# Side-chain recognition between a nanobody and an Hpt domain

The target is a histidine phosphotransfer (Hpt) domain protein from Rhodobacterales, possibly one domain of a longer chain. The site is mostly helical, a patch of hydrophobic side chains accompanied by glutamates and other polar residues.

Target sequence: MIDWTQVNTLRDEIGRESFDEIIEIFIEEVEQVIDRLRSDPDPETLGDDLHFLKGSALNLGFSEFSDQCQIGESASSKGAAADVDVEGILASYENSKALFMAELPEALNA

Starting nanobody sequence: EVQLVESGGGLVQAGGSLRLSCAASGFTGDPLGDDWYRQAPGKQRVVVASISRYGSINYSNSVKGRFTISRDNAKNTVYLQMNSLKPEDTAVYYCAAIDLDRYGELLGYWGQGTQVTVSS

Co-folded model of the target and the binder:
Amino acid sequence: MIDWTQVNTLRDEIGRESFDEIIEIFIEEVEQVIDRLRSDPDPETLGDDLHFLKGSALNLGFSEFSDQCQIGESASSKGAAADVDVEGILASYENSKALFMAELPEALNA
Amino acid sequence: EVQLVESGGGLVQAGGSLRLSCAASGFTGDPLGDDWYRQAPGKQRVVVASISRYGSINYSNSVKGRFTISRDNAKNTVYLQMNSLKPEDTAVYYCAAIDLDRYGELLGYWGQGTQVTVSS
């Protein structure tokens, strides 16, 4: 489920006409971090990456993904980065992104 | 603290030119995008030009061919070159920037505005 109230608040803050372009660029920045987790998760940087992804998730209304990032960030900060369920976090991201893209046209026209 | 400061506004005759500047401070990196908006008296604020971090540029139909947006990343400054000005371009012009911080937050910032008045 996407928190569209958060997304619409963001759209009002950055301007409705610029929103689509900015969101596209923003998702590209997020995808760079996601790609790092897919290919070569580094225990030394995983906590920082999950912190960034947690904040990014809140902007996009990805509440479940944000919670998953928080769990992984907390584990990393306690020295348990090897125990982080990276695959589960990535699956949550992909599901949230798919739902976001499918609902975005209707949410913006409401 | 992020701040955007517009300058370069003023009074100009129709057909004249002005160059607006928007100096930014307090960003930790390059913003994702920069826009120029304008608000004529009694009207809604509307975007007139945008430039993304990667150089993608868009203009409103009302200014296309007359206005040019550009960015100097070394100075954190966005420019709007306004040529062939018309009385209908009279408005307060605002710059806006969208920043992505290291915590993943997407934040919008606005300047205070600069008045452009085009006399007939």

Numbering is sequential along each chain and follows no antibody scheme. Every statement about binding rests on a predicted interface, so structures and outcomes alike are computed, not measured. Each design modifies the running best, initially the starting nanobody, and is compared with it.

## 1. D35E and D101Y

The binder's D35, in CDR1, hydrogen-bonds to target S18, while D101, in CDR3, only grazes target F52. With the first lengthened and the second made aromatic, predicted affinity is lower. The nanobody cannot be placed reliably on the target, and neither substitution can be blamed individually.

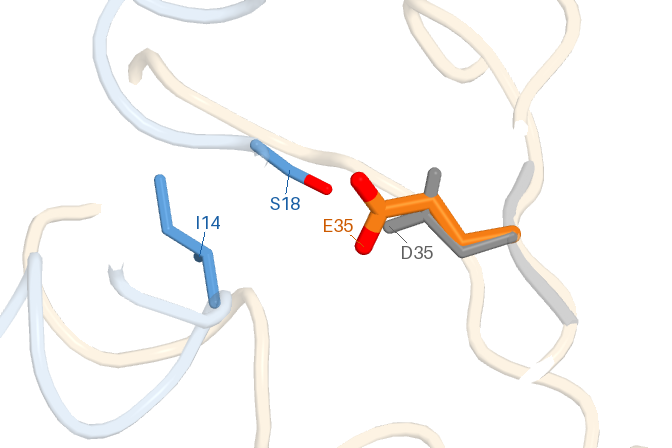
D35E, laid onto the earlier design's pose, with the old side chain gray, the new one orange, and target I14 and S18 blue. The close-ups each come from a single predicted structure, whose polar contacts are dashed; the description keeps to bonds found in a majority of the models.

## 2. D101I

Isoleucine replaces the CDR3 aspartate that lightly brushes target F52. Predicted binding is weaker, and no dependable pose emerges. So marginal a contact does not explain the loss, though the aspartate may help shape its loop.

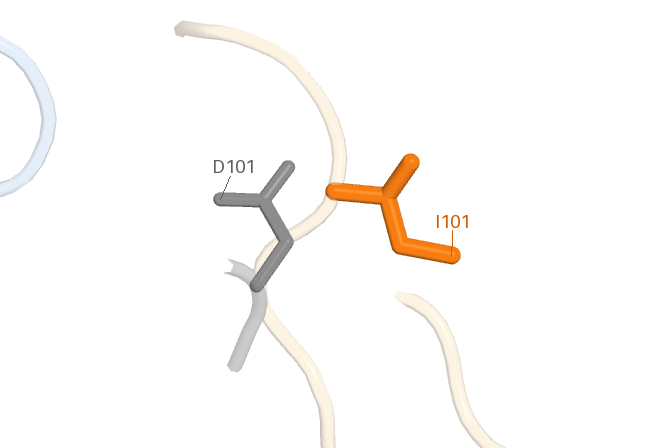
D101I, with no target residue close enough to be drawn.

## 3. I98F

In CDR3, I98 rests against target I14 and I22. Predicted affinity falls when it becomes phenylalanine. The binding geometry is now uncertain, perhaps because this version of the interface cannot readily accommodate the ring.

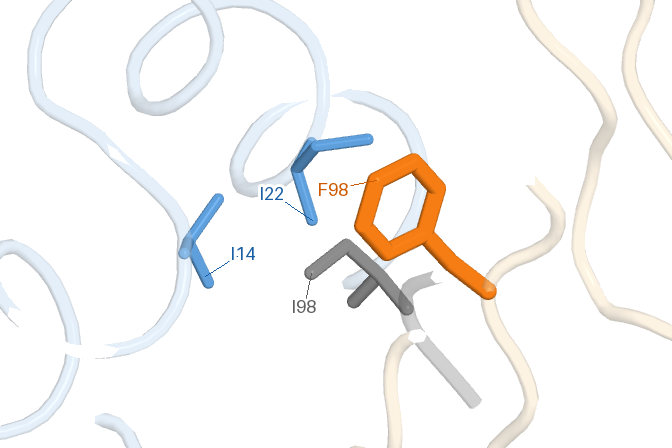
I98F beside target I14 and I22.

## 4. Y103D

The CDR3 tyrosine lying against target H51 becomes aspartate. Predicted affinity is far higher, and this design becomes the running best.

D103 keeps the contact with H51 and adds a hydrogen bond to it. Elsewhere, binder S56 gains a hydrogen bond to target E21, while binder D35 loses its bond to target S18. A polar, nonaromatic side chain seems to suit this spot better than the tyrosine ring.

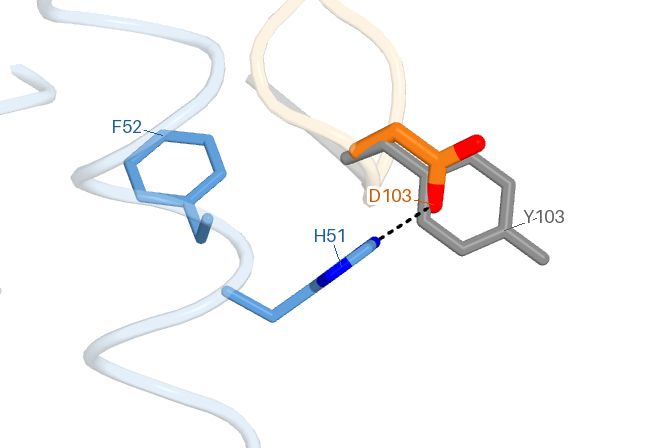
Y103D with target H51 and F52.

## 5. R53K

R53, in CDR2, forms a salt bridge with target E29. Exchanging it for lysine leaves predicted binding about the same, and the substitution is not kept. Lysine preserves the bridge, suggesting that either cation serves. Binder D35 regains its bond to target S18, but binder D30 approaches the like-charged E29, and binder L32 loses touch with target I22.

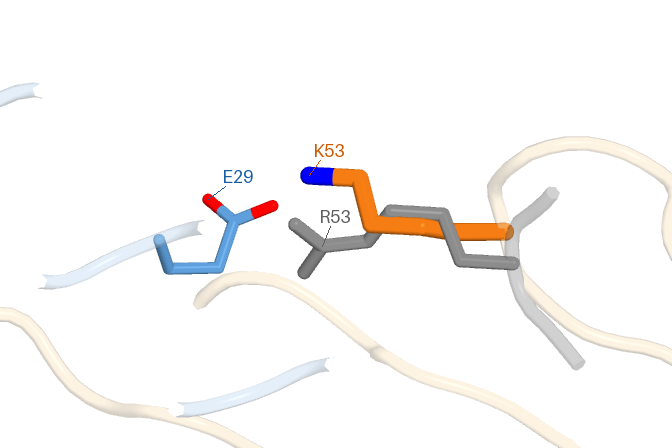
R53K with target E29.

## 6. E105L

Leucine replaces a CDR3 glutamate that scarcely reaches target N59. Predicted affinity is lower. L105 settles against target G55, and the bond from binder D35 to target S18 returns, so the contacts leave the decline unexplained.

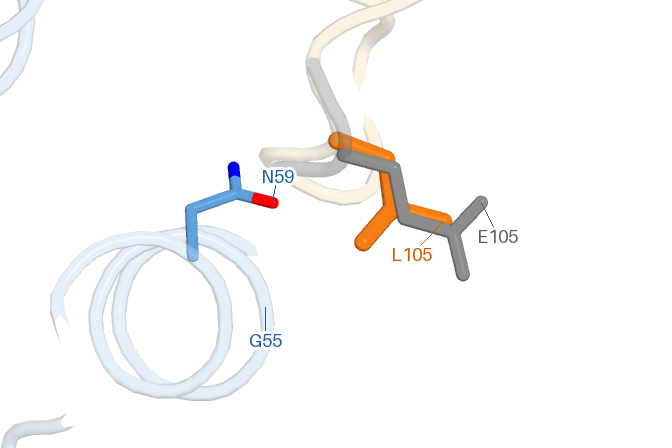
E105L near target G55 and N59.

## 7. S52F

The binder's S52, a small CDR2 residue touching target E21, becomes phenylalanine. Predicted affinity rises, and S52F joins Y103D in the running best.

The ring spreads across target S18, E21, I22 and I25. Covering the two isoleucines probably buries enough hydrophobic surface to outweigh a lost contact between binder L106 and target N59.

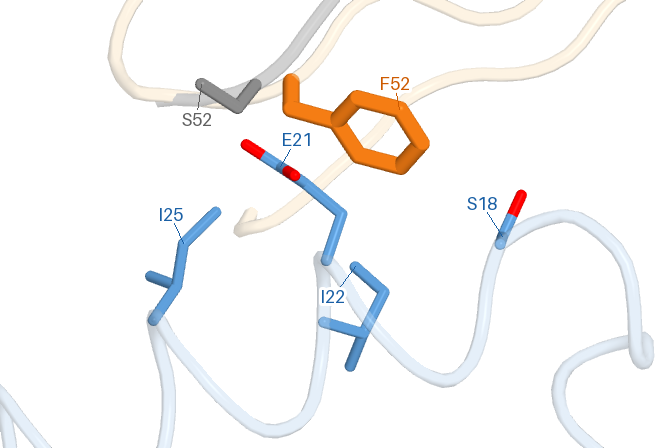
S52F with target S18, E21, I22 and I25.

## 8. L32F

L32, in CDR1, sits on the hydrophobic cluster of target I22, I25 and F26. With phenylalanine here, predicted binding is far weaker.

The ring keeps those partners and also reaches target E29, and binder L106 again meets target N59. The added contacts do not account for the loss, but the ring may crowd a space that leucine already fills well.

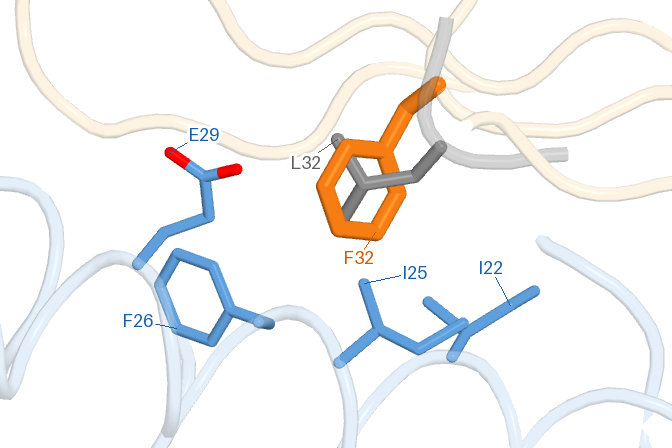
L32F with target I22, I25, F26 and E29.

## 9. R53K and E105L

These substitutions now come together in a binder carrying S52F. Beforehand, R53 leans on target I25 and bridges to E29, while E105 skims target N59. Predicted affinity is higher, and both enter the running best.

K53 keeps the arginine's contacts, and L105 meets target G55. Binder L106 recovers target N59, although binder D30 draws near E29. Neither substitution helped alone in the earlier background, so the gain may depend on their pairing or on the binder's F52.

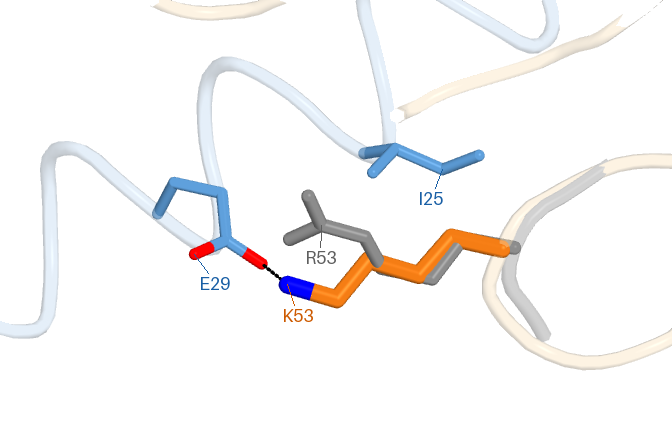
R53K with target I25 and E29.

## 10. F52T

Threonine replaces the binder's phenylalanine spanning target S18, E21, I22 and I25. Predicted affinity falls sharply. T52 reaches only E21 and I25, and binder L106 parts from target N59. A new hydrogen bond from binder N58 to E21 apparently cannot make up for the reduced coverage of the helix.

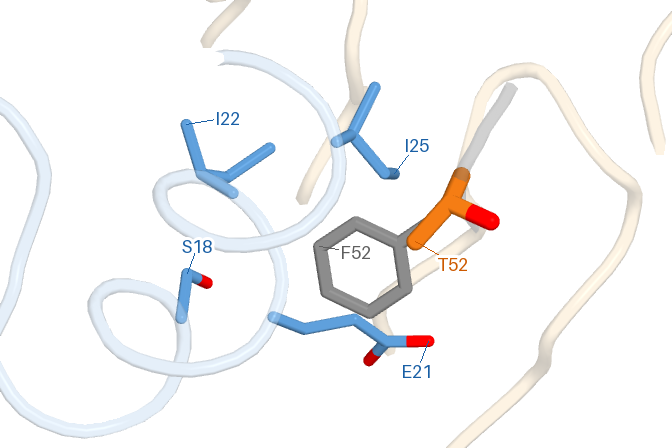
F52T with target S18, E21, I22 and I25.

## 11. D30R and G104L

D30, in CDR1, lies near the similarly charged target E29. G104, in CDR3, hydrogen-bonds through its backbone to target N59 and the backbone of target S56. With arginine and leucine in their respective places, predicted binding is much weaker.

No trustworthy pose results. The arginine should ease repulsion, which casts suspicion on leucine obstructing the close backbone approach, but the two effects are not separated.

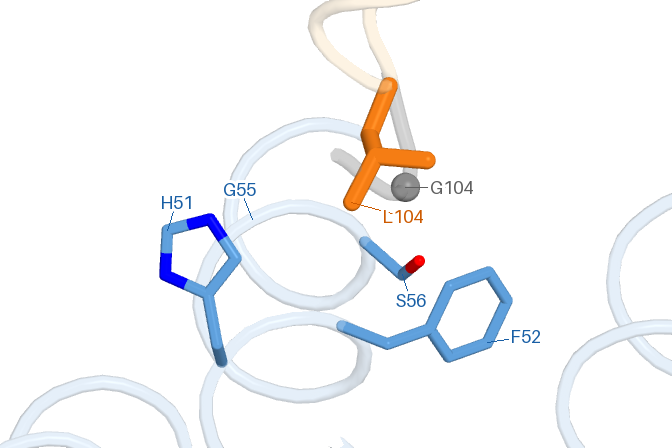
G104L with target H51, F52, G55 and S56.

## 12. D30V and D103E

Valine replaces the binder's aspartate near target E29, and glutamate replaces the one hydrogen-bonded to target H51. Predicted affinity is essentially unchanged, and the running best stands.

V30 has no persistent target contact, while E103 touches H51 without the hydrogen bond. Either the repulsion and the bond both matter little, or losing one offsets losing the other.

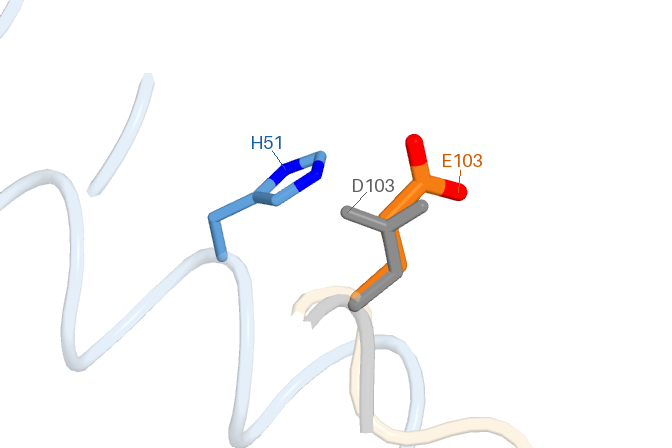
D103E with target H51.

## 13. F52R

The binder's ring over target S18, E21, I22 and I25 gives way to arginine. Predicted binding is weaker. R52 still lies along E21, I22 and I25, and it forms a hydrogen bond to S18 and a salt bridge with E21. These polar interactions are probably worth less than a rigid, nonpolar cover for the isoleucines.

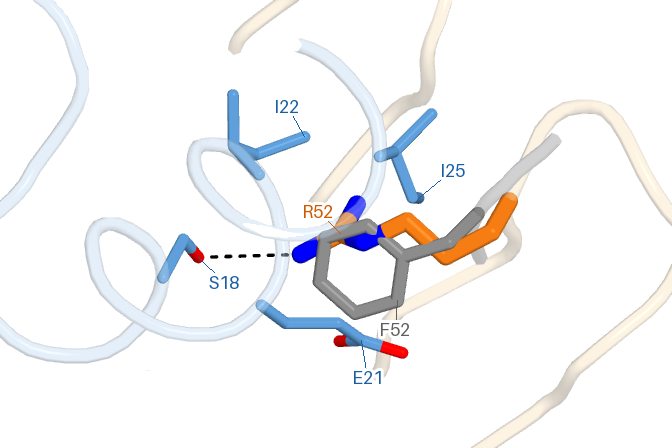
F52R with target S18, E21, I22 and I25.

## 14. F52K and L106F

Lysine replaces the same CDR2 ring, and phenylalanine replaces the CDR3 leucine that contacts target L10, F26 and N59. Predicted affinity is far lower.

K52 hydrogen-bonds to target S18 and touches E21, I22 and I25, while F106 adds target I14 and I22 to the leucine's partners. In CDR1, L32 loses target F26, D35 loses its bond to S18, and D30 moves away from target E29. That loop may be displaced, and either substitution could be responsible.

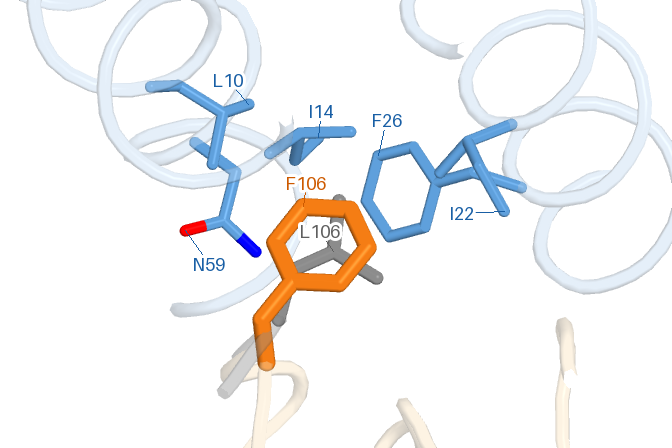
L106F with target L10, I14, I22, F26 and N59.

## 15. I98F

Phenylalanine again replaces the isoleucine touching target I14 and I22, now in the background of design 9. Predicted affinity holds about level, and the substitution is not carried forward.

F98 retains both partners, and binder W110 comes against target E13. The contrast with design 3 suggests that an interface better anchored elsewhere tolerates the ring without profiting from it.

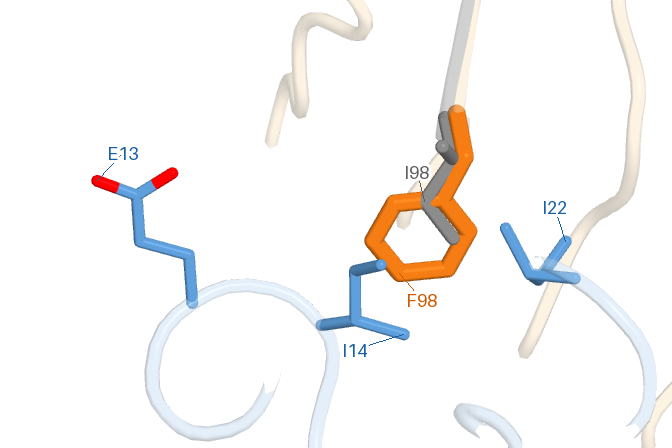
I98F with target E13, I14 and I22.

## 16. D103R

This substitution reverses the charge of the CDR3 residue hydrogen-bonded to target H51. Predicted binding is much the same, so aspartate stays.

R103 rests on H51 and makes a backbone-to-backbone hydrogen bond with target G55. Since either charge is accepted, the large gain in design 4 probably owes more to removing tyrosine than to adding an acid.

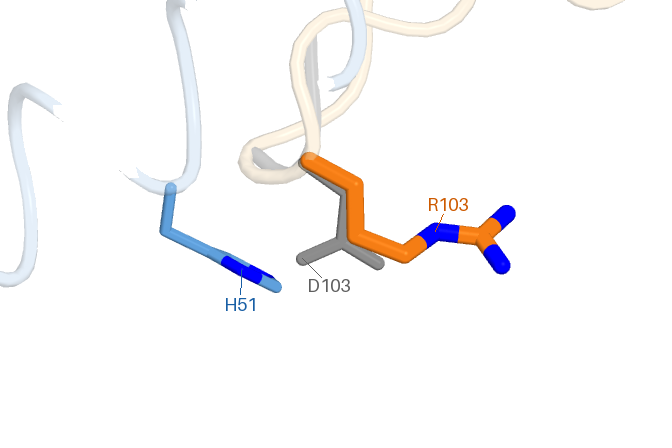
D103R with target H51.

## 17. G33Y and L106I

G33, in CDR1, makes only glancing contact with target I22, and L106 lies against target L10, F26 and N59. When they become tyrosine and isoleucine, predicted affinity falls steeply.

Y33 touches target S18 and I22 and hydrogen-bonds to S18. I106 keeps the leucine's partners and adds a backbone bond to N59, and binder K53 presses against target E29. However, binder L32 loses target I25 and F26, and binder D35 loses its bond to S18. Tyrosine may lever CDR1 out of place, though a cost from I106 cannot be excluded.

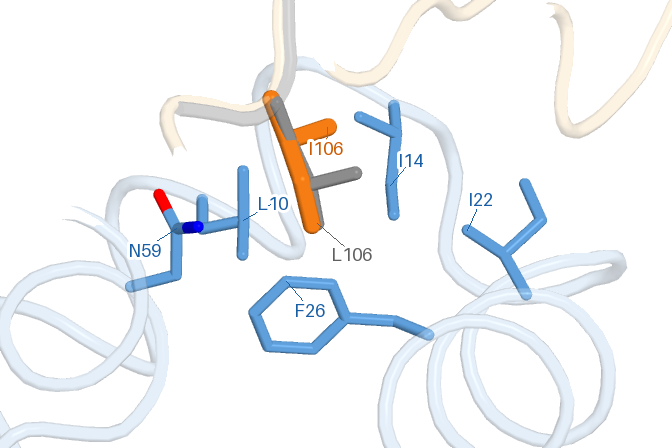
L106I with target L10, I14, I22, F26 and N59.

## 18. G108P

Proline replaces a CDR3 glycine that has no lasting contact with the target. Predicted binding is stronger, making this the running best.

P108 sits against target E13, and binder D30 no longer lies close to target E29. Proline restricts the backbone, so it may also help hold CDR3 in its bound shape.

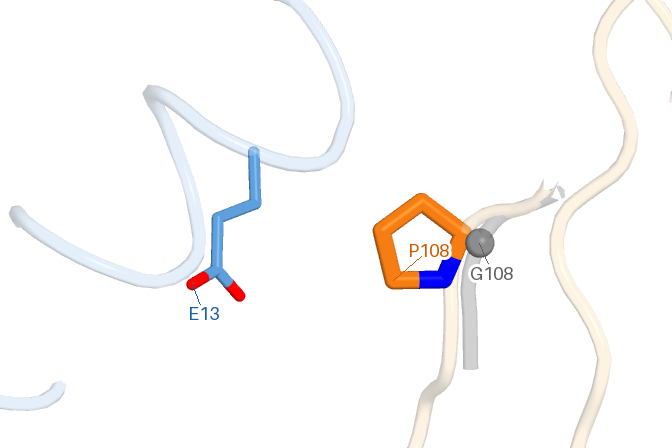
G108P with target E13.

## What the target asks of a binder

Design 18 is the best overall. It carries S52F, R53K, Y103D, E105L and G108P, its interface is modelled with confidence, and its predicted affinity is far higher than that of the starting nanobody.

Final sequence: EVQLVESGGGLVQAGGSLRLSCAASGFTGDPLGDDWYRQAPGKQRVVVASIFKYGSINYSNSVKGRFTISRDNAKNTVYLQMNSLKPEDTAVYYCAAIDLDRDGLLLPYWGQGTQVTVSS

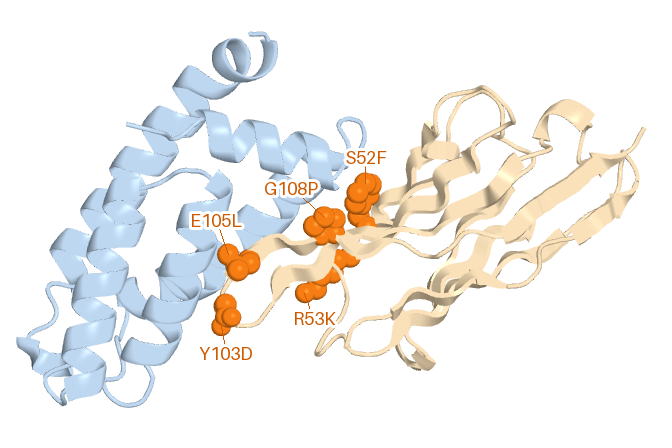
The whole final complex, with the target pale blue, the binder pale orange, and side chains that differ from the start as orange spheres.

The predictions favor well-fitted hydrophobic cover for target L10, I14, I22, I25 and F26. The binder supplies it with phenylalanine at 52, leucines at 32, 100 and 106, and isoleucine at 98. Around this core, the favored design meets target E29 with a cation at 53 and a hydrogen bond from Y54, while binder D35 and S56 bond to target S18 and E21.

In CDR3, the predictions favor a polar, nonaromatic residue at 103, of either charge, and proline at 108. They also support keeping D101 and the backbone bonds of G104. Leucine at 105 appears in an improved design only alongside the binder's F52 and K53.

The changes to avoid, by these predictions, are a small or positively charged residue at binder position 52, phenylalanine at 32 and tyrosine at 103. Added bulk at 33, 104 or 106 is also suspect, though tested only in paired substitutions. Several designs gain contacts while losing predicted affinity, so each new contact should be weighed against what it may displace.